User: The target is a DUF559 domain-containing protein from Devosiaceae.

Target sequence: MGQRTELARKLRREPTPAELRFWEILYTFRQSGWHFRRQVPVGPYIVDFACKRAKLAFEIDGDSHYSDAGLAADAVRTAYIEERGYRVVRFTNLDVLGNPEGVYLLVADALKSAPPNLPLKRGRNRLDER

Starting nanobody, numbered sequentially along the chain: DVQLVESGGGLVQPGGSLRLSCAASGRTFSTYTMGWFRQAPGKAREFVVAIFAGGDTIDAVSLEGRFTISRDNAKNTVYLQINSLRPEDTAVYYCASDRRTGLLASKRSSGYDYWGQGTLVTVSS

Here is the predicted structure of the unmutated complex.
């Protein structure tokens, strides 16, 4: 009951302004060949953004994450996602909306520190933007 | 199971320099955010500087670049270089680590899961 209900509720919500801005911040990385997905189910949770190749999950936290109850729930959620092989990188709404350059740099740092893998391939020419 | 042990504190003259070390044990910290905090007598613990897994750093704006963090993942150790020491830098300095990486969270003590015992730096006035 709880897991399906929570997943369904997550899937129905529209992105916040910070989530839209974060997707825009990811543009340069996506053009460089990094693949990101939005609203990624991981068990009972929906991760805001993930890069499977880098094993990175990005969370855009609202103000409730900084209450005592929010911090406890956040720890359980984070542990679950990490058990599934992801490293979690967190931003507040204020980070994303008020310091997008800092957010960009931290995403770049996280991708740089990802587990060893093949170099990022230049795709064949961009498939039609047409 | 995880330990962070700071060392290198002591008494120094104004204008001097000091390097603190934080040796981590119990696991490899190469993917962790590592941070330094300090607590002067009678004051709240405050953020000094942090280093992310990829090597990028952030510092407290007021410190004017006098504090430089670095990491040596092979030794599982983080360093804090303090230059141009001032009497107001007198404090207990704490090393901290957090598996999660966050921009604002890396500046807050609540964003770190593991803490060392601290090392005292005294700058003579």
């Amino acid at each position: 009951m709880g897991q399906r209900t929570e997943l369904a509720r997550k899937l129905r919500r529209e992105p916040t302004p910070a989530e839209l801005r974060f997707w825009e911040i990811l543009y340069t990385f996506r053009q460089s060949g990094w693949h990101f997905r939005r609203q990624v189910p991981v068990g009972p949770y929906i991760v805001d953004f993930a890069c499977k190749r880098a094993k990175l999950a990005f969370e855009i936290d609202g103000d409730s994450h900084y209450s005592d109850a929010g911090l406890a729930a956040d720890a359980v959620r984070t542990a679950y996602i990490e058990e599934r092989g992801y490293r979690v990188v967190r931003f507040t709404n204020l980070d994303v909306l008020g310091n997008p350059e800092g957010v960009y740099l931290l995403v770049a740092d996280a991708l740089k520190s990802a587990p060893p893998n093949l170099p990022l391939k230049r795709g064949r020419n961009r498939l039609d933007e047409r | 199971d995880v330990q962070l042990v700071e060392s290198g504190g002591g008494l120094v003259q104004p204008g001097g320099s000091l390097r603190l070390s934080c040796a981590a044990s119990g696991r490899t910290f190469s993917t962790y955010t590592m941070g330094w905090f300090r607590q002067a007598p009678g004051k709240a613990r405050e953020f000094v500087v942090a280093i992310f897994a990829g090597g990028d750093t952030i510092d407290a704006v007021s410190l004017e670049g006098r504090f430089t963090i670095s990491r040596d993942n092979a030794k599982n150790t983080v360093y804090l270089q303090i230059n141009s020491l001032r009497p107001e830098d007198t404090a207990v300095y704490y090393c901290a680590s957090d598996r999660r990486t966050g921009l604002l969270a890396s500046k807050r003590s609540s964003g770190y899961d593991y803490w060392g015992q601290g090392t005292l730096v005294t700058v003579s006035s």

All structures and binding effects discussed here are predicted rather than measured.

Evaluate Ala53Arg in the nanobody: better binder, worse binder, or equivalent?

Reply: A worse binder, by prediction. Ala53 in CDR2 only brushes the target's Arg87, Asp109 and Ser113, and the mutant has no reliable docked position. Arginine may be too long here, or repelled by Arg87. The starting design remains the current lead.

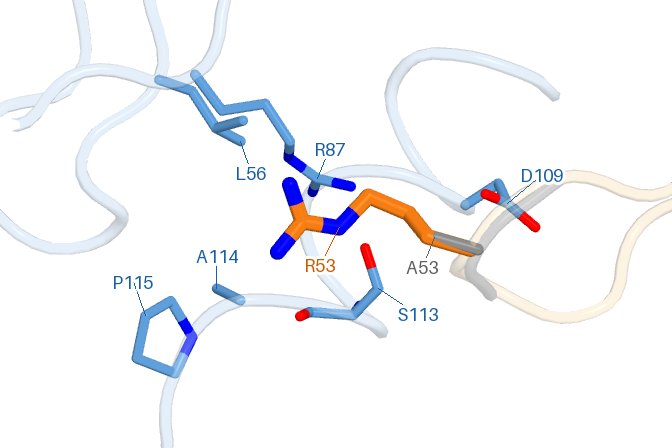
Ala53Arg overlaid on the earlier pose near target Arg87, Asp109 and Ser113, with the old side chain gray, the new one orange and target residues blue. These views use one predicted model apiece and draw its polar contacts as dashes; only those that persist from model to model count as bonds in the text.

User: Is the Thr31Val mutant a poorer binder than the current lead?

Reply: Yes, it is predicted to be poorer. Thr31 in CDR1 grazes the target's Arg87. Valine swaps its hydroxyl for a methyl, and the binding mode becomes uncertain, which so light a contact does not explain.

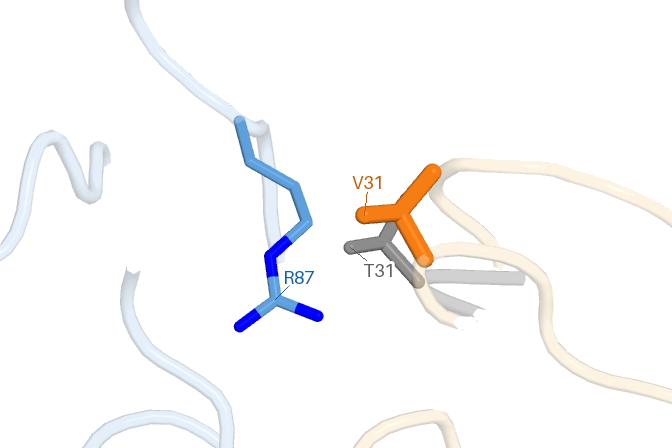
Thr31Val overlaid on the earlier pose beside target Arg87.

User: How does Leu104Phe change affinity?

Reply: It probably lowers it, by prediction. Leu104 in CDR3 rests against the target's Asp95 and hydrogen-bonds to it through the backbone. The mutant cannot be placed confidently; a wholly nonpolar ring may suit this polar neighbourhood poorly.

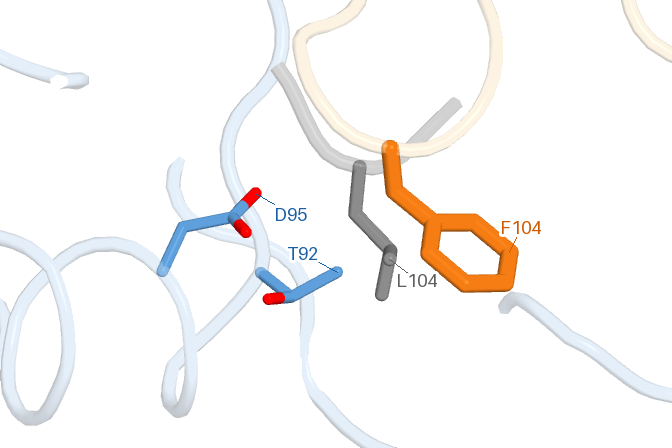
Leu104Phe near target Thr92 and Asp95.

User: Does Arg108Asn favour binding or disfavour it?

Reply: The prediction disfavours it. Arg108 in CDR3 has no persistent contact with the target, yet the mutant lacks a dependable pose. The contacts offer no explanation.

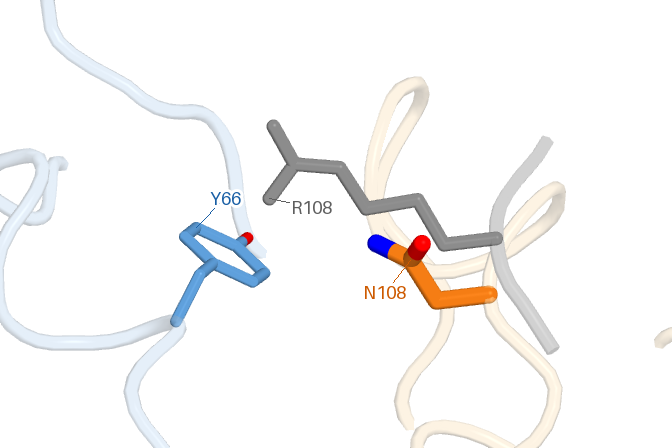
Arg108Asn near target Tyr66.

User: How would binding shift if the nanobody took on Phe52Val?

Reply: It is expected to weaken. Phe52 in CDR2 lies against Leu106 and Asp109 on a target helix. With valine no clear pose emerges, perhaps because the short side chain cannot cover that surface.

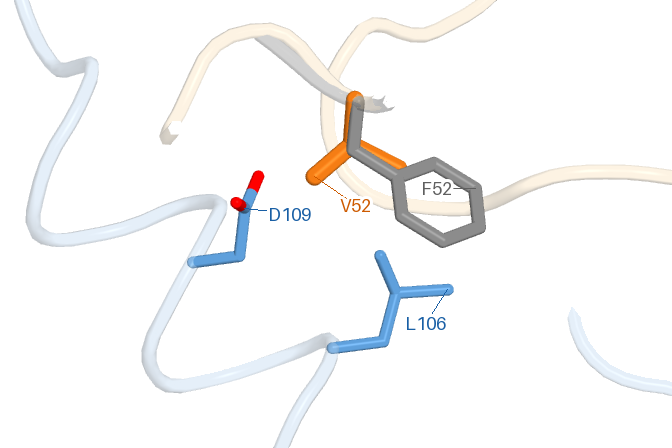
Phe52Val overlaid on the earlier pose beside target Leu106 and Asp109.

User: Is binding preserved, improved, or reduced following Gly55Arg?

Reply: Reduced, in the prediction. The backbone of Gly55 in CDR2 hydrogen-bonds to the target's Asp109. Although arginine offers a complementary charge, the mutant's placement is unreliable. The loop may need glycine's conformational freedom.

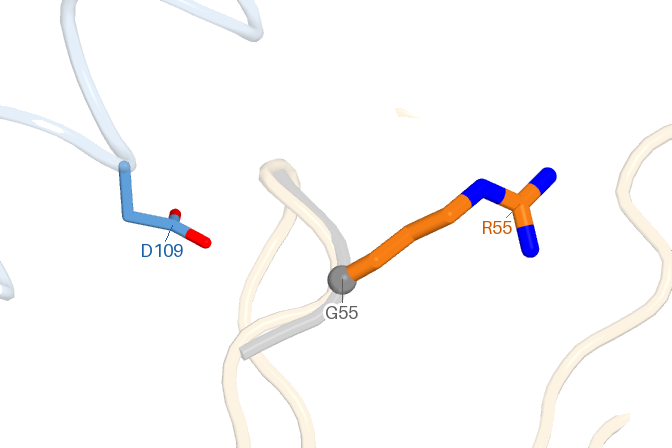
Gly55Arg overlaid on the earlier pose beside target Asp109.

User: Evaluate Asp56Phe: better, worse, or equivalent?

Reply: A better predicted binder, and it becomes the current lead. Asp56 in CDR2 forms a salt bridge with the target's Lys112 but presses against the like-charged Asp109. Phenylalanine gives up the bridge, keeps the backbone hydrogen bond and packing with Asp109, and adds contact with target Leu105 and Leu106. The binder's Leu103 also reaches Leu106. Relieving repulsion and covering nonpolar surface apparently outweigh the lost bridge.

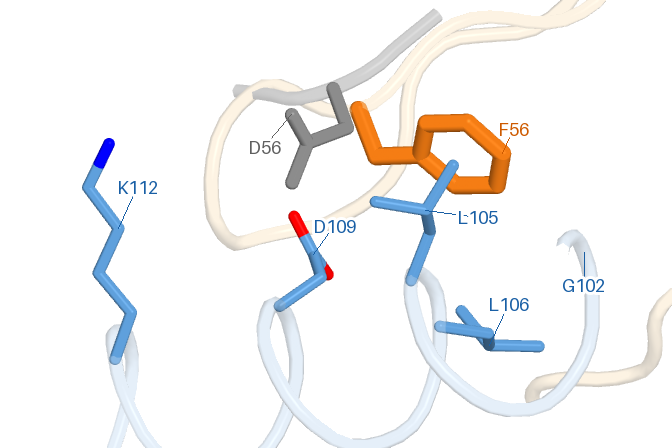
Asp56Phe among target Leu105, Leu106, Asp109 and Lys112.

User: Is the Phe52Leu mutant a poorer binder than the current lead?

Reply: Yes, far poorer by prediction. Phe52 sits on the target's Leu106, and leucine leaves the docking uncertain, as valine does. Hydrophobicity alone seems insufficient, so the ring's size or flat shape probably matters.

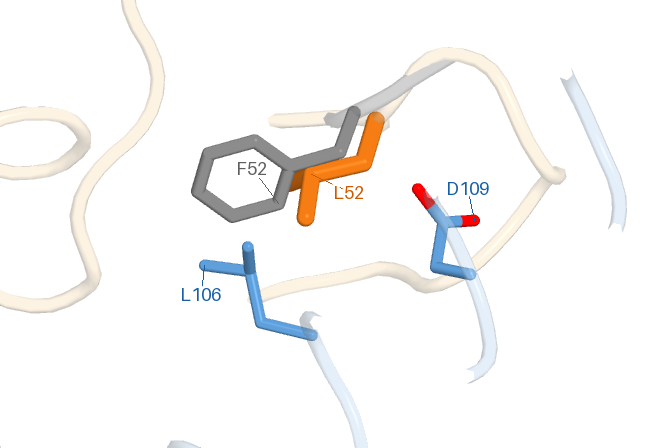
Phe52Leu beside target Leu106 and Asp109.

User: How does Gly54Arg change affinity?

Reply: It probably lowers it sharply, according to the model. Gly54 in CDR2 makes backbone hydrogen bonds to the target's Asp109 and Lys112. The mutant has no trustworthy pose, suggesting that a side chain disturbs this close approach.

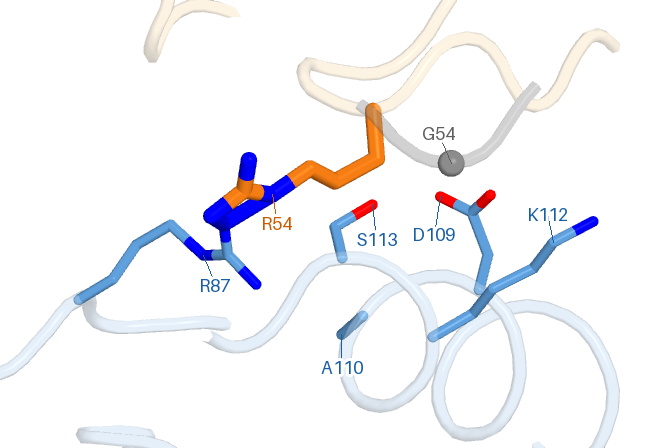
Gly54Arg near target Arg87, Asp109, Lys112 and Ser113.

User: Does Gly54Ser favour binding or disfavour it?

Reply: It strongly disfavours predicted binding. Even small, neutral serine leaves no convincing complex, so arginine's length and charge are unlikely to be the whole problem. Bonding to target Asp109 and Lys112 may require a spacing or backbone shape that only glycine allows.

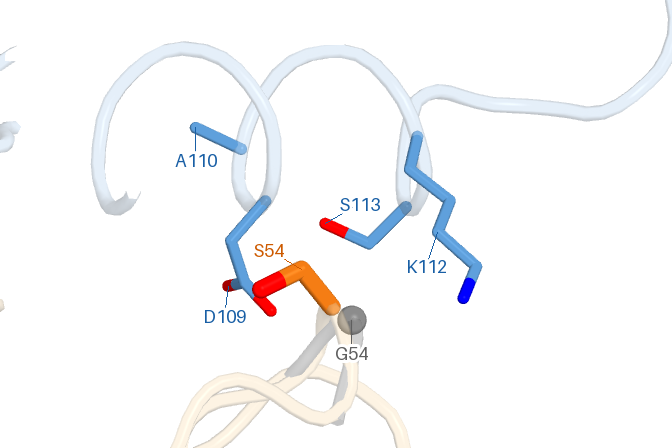
Gly54Ser overlaid on the earlier pose near target Asp109, Lys112 and Ser113.

User: How would binding shift with Phe56Gly?

Reply: It would likely weaken, by prediction. Glycine keeps the backbone hydrogen bond to the target's Asp109 but loses the packing on Leu105, Leu106 and Asp109. A salt bridge gained between binder Arg100 and target Asp74 does not compensate. The ring therefore seems to contribute more than just the absence of a negative charge.

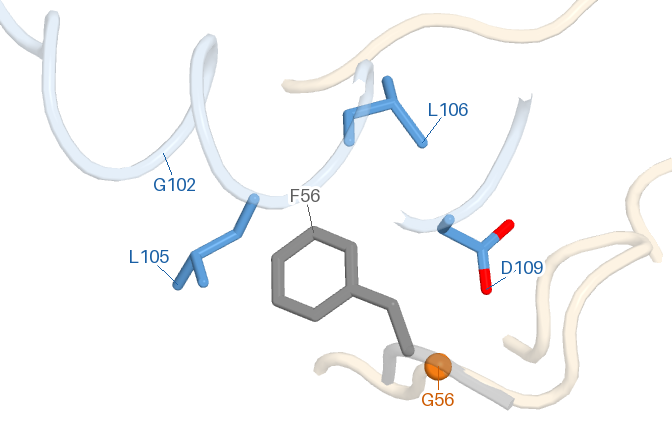
Phe56Gly near target Leu105, Leu106 and Asp109.

User: Is binding preserved, improved, or reduced following Leu103Tyr?

Reply: Predicted binding is reduced. Leu103 in CDR3 nestles among the target's Phe91, Asp95, Gly102 and Leu106. Tyrosine retains only Leu106, and the binder's Thr101 loses its own contact with that residue. A rigid, polar-tipped ring seems to fit this largely nonpolar site poorly.

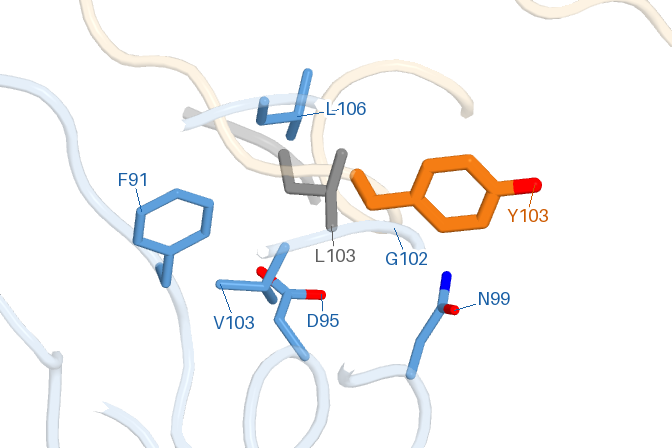
Leu103Tyr near target Phe91, Asp95, Gly102 and Leu106.

User: Evaluate Leu103His: better, worse, or equivalent?

Reply: A far worse binder in the prediction. Leucine's snug fit between target Phe91 and Leu106 gives way to an uncertain pose. Together with tyrosine, this suggests that the site prefers an aliphatic side chain to a polar ring.

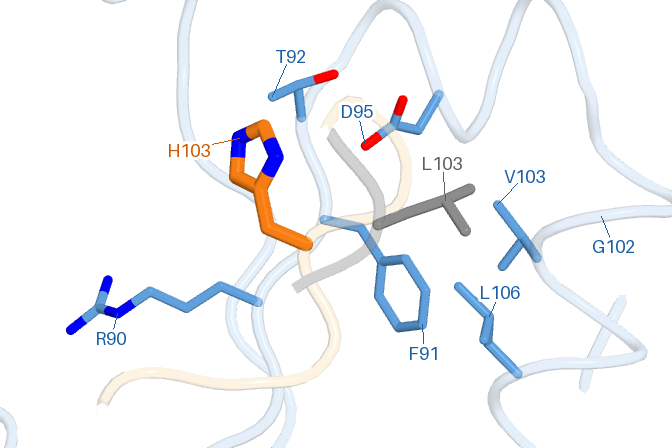
Leu103His near target Phe91, Asp95, Val103 and Leu106.

User: Is the Leu104Tyr mutant a poorer binder than the current lead?

Reply: No, it is predicted to be better, and becomes the current lead, retaining Phe56. Leucine touches the target's Asp95, whereas tyrosine lies against target Tyr66 and Thr92. Its hydroxyl may suit these polar surroundings better than phenylalanine's bare ring. However, no hydrogen bond from it is evident, and the phenylalanine mutant has Asp56, so that comparison is imperfect.

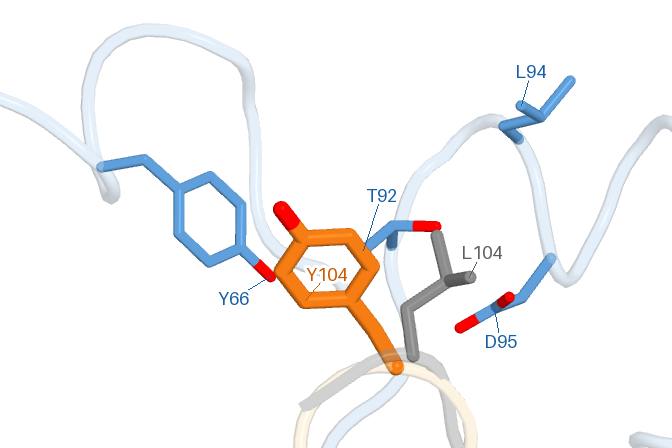
Leu104Tyr near target Tyr66, Thr92 and Asp95.

User: How does Asp98Leu change affinity?

Reply: It probably raises it, by prediction, so Leu98 joins Phe56 and Tyr104 in the current lead. Neither side chain at this CDR3 position steadily touches the target. Nearby, binder Arg100 gains a salt bridge to target Glu82, while binder Thr101 loses contact with target Leu106. The effect looks indirect: removing the acid may reshape the loop or free Arg100.

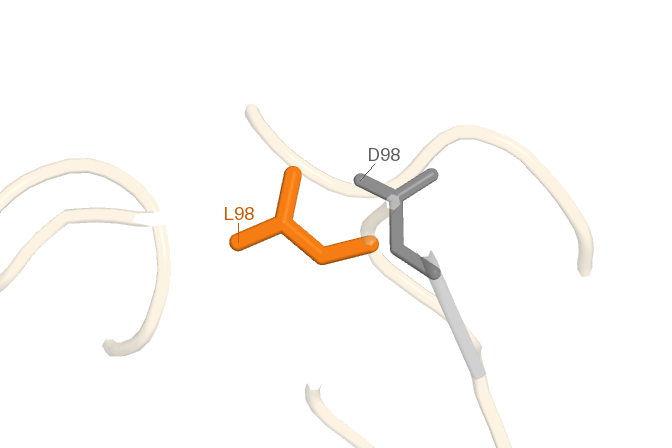
Asp98Leu, with no target residue close enough to be drawn.

User: Does Gly102Phe in the nanobody favour binding or disfavour it?

Reply: The model disfavours it. This CDR3 glycine only skims the target's Arg90 and Leu106. Phenylalanine packs against target Arg90, Phe91 and Thr92, and binder Thr101 gains a hydrogen bond to target Arg87 and contact with Leu106. But binder Leu103 loses the target's Gly102 and Val103. The added bulk may lever that leucine partly out of its site, costing more than the new contacts return.

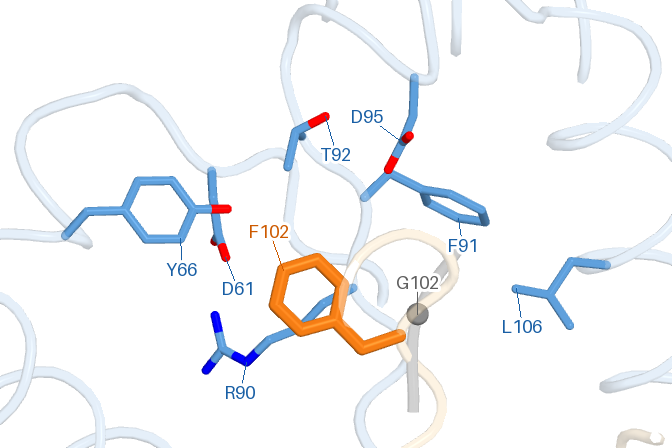
Binder mutation Gly102Phe near target Arg90, Phe91 and Thr92.

User: How would binding shift with Tyr104Leu?

Reply: It is expected to weaken. Leucine keeps contact with the target's Thr92 but no longer reaches Tyr66. This reversal supports the value of tyrosine's reach, now with Leu98 present.

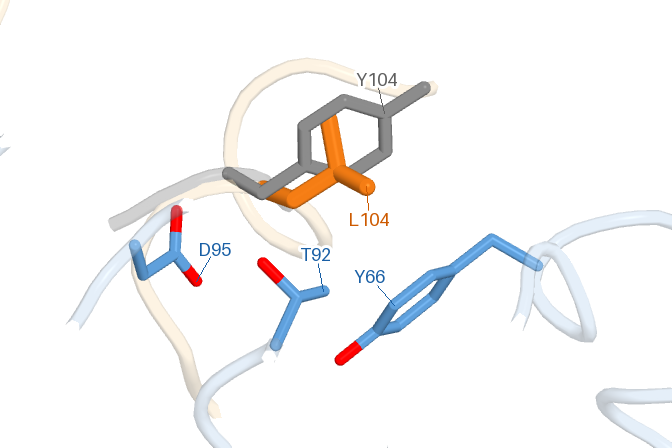
Tyr104Leu near target Tyr66, Thr92 and Asp95.

User: Is binding preserved, improved, or reduced following Phe56His?

Reply: Roughly preserved, by prediction, and the current lead keeps Phe56. Histidine loses the target's Leu106 but still packs on Leu105 and Asp109, with the backbone hydrogen bond intact. Either ring appears able to cover this part of the helix.

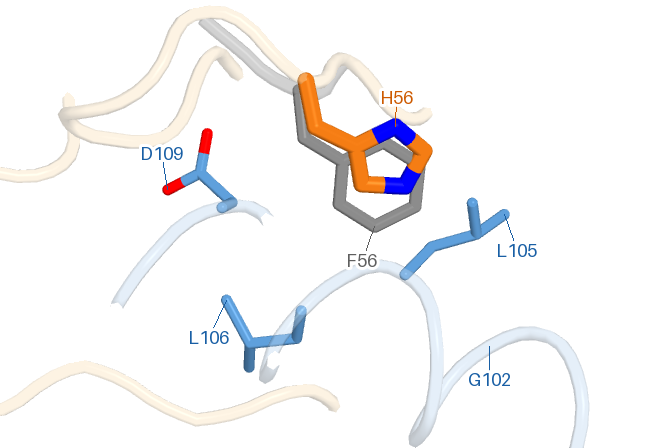
Phe56His near target Leu105, Leu106 and Asp109.

User: Which design is best overall, and what does this target want from a binder?

Reply: The best is Asp56Phe/Asp98Leu/Leu104Tyr, which has a confidently modelled interface and is predicted to bind far better than the starting design.

Final sequence: DVQLVESGGGLVQPGGSLRLSCAASGRTFSTYTMGWFRQAPGKAREFVVAIFAGGFTIDAVSLEGRFTISRDNAKNTVYLQINSLRPEDTAVYYCASLRRTGLYASKRSSGYDYWGQGTLVTVSS

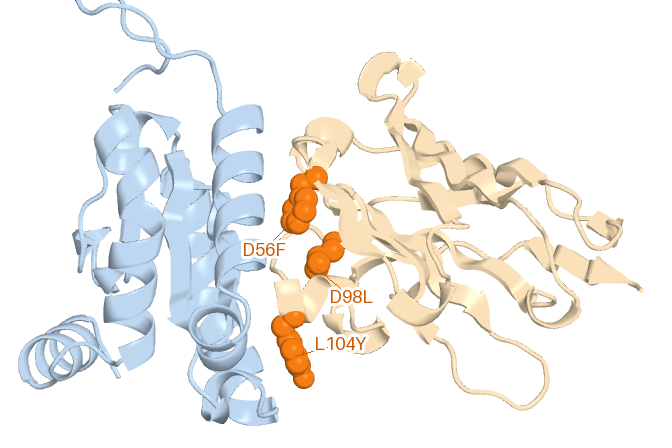
The whole final complex, with the target pale blue, the binder pale orange and side chains that differ from the start as orange spheres.

In CDR2, the predictions favour a compact Ala53, Gly54 and Gly55, whose backbones hydrogen-bond to the target's Asp109, with Gly54 also reaching Lys112. Rings flank this stretch: binder Phe52 on target Leu106, and phenylalanine or histidine at binder position 56 on target Leu105 and Asp109.

In CDR3, they favour leucine at 103, set among the target's Phe91, Val103 and Leu106, and tyrosine at 104 against target Tyr66 and Thr92. Binder Arg99 and Arg100 pair with target Glu82, while binder Thr101 rests on Val89 and bonds backbone to backbone with Arg90 of the target's strand. These three binder positions are untested by mutation. Leucine is preferred to aspartate at binder position 98, apparently indirectly.

On the binder, the predictions argue against enlarging residues 53 to 55 or Gly102, shrinking Phe52, placing an acid or glycine at 56, putting polar rings at 103, or using phenylalanine at 104. They also favour keeping Thr31 and Arg108, for reasons the contacts do not reveal.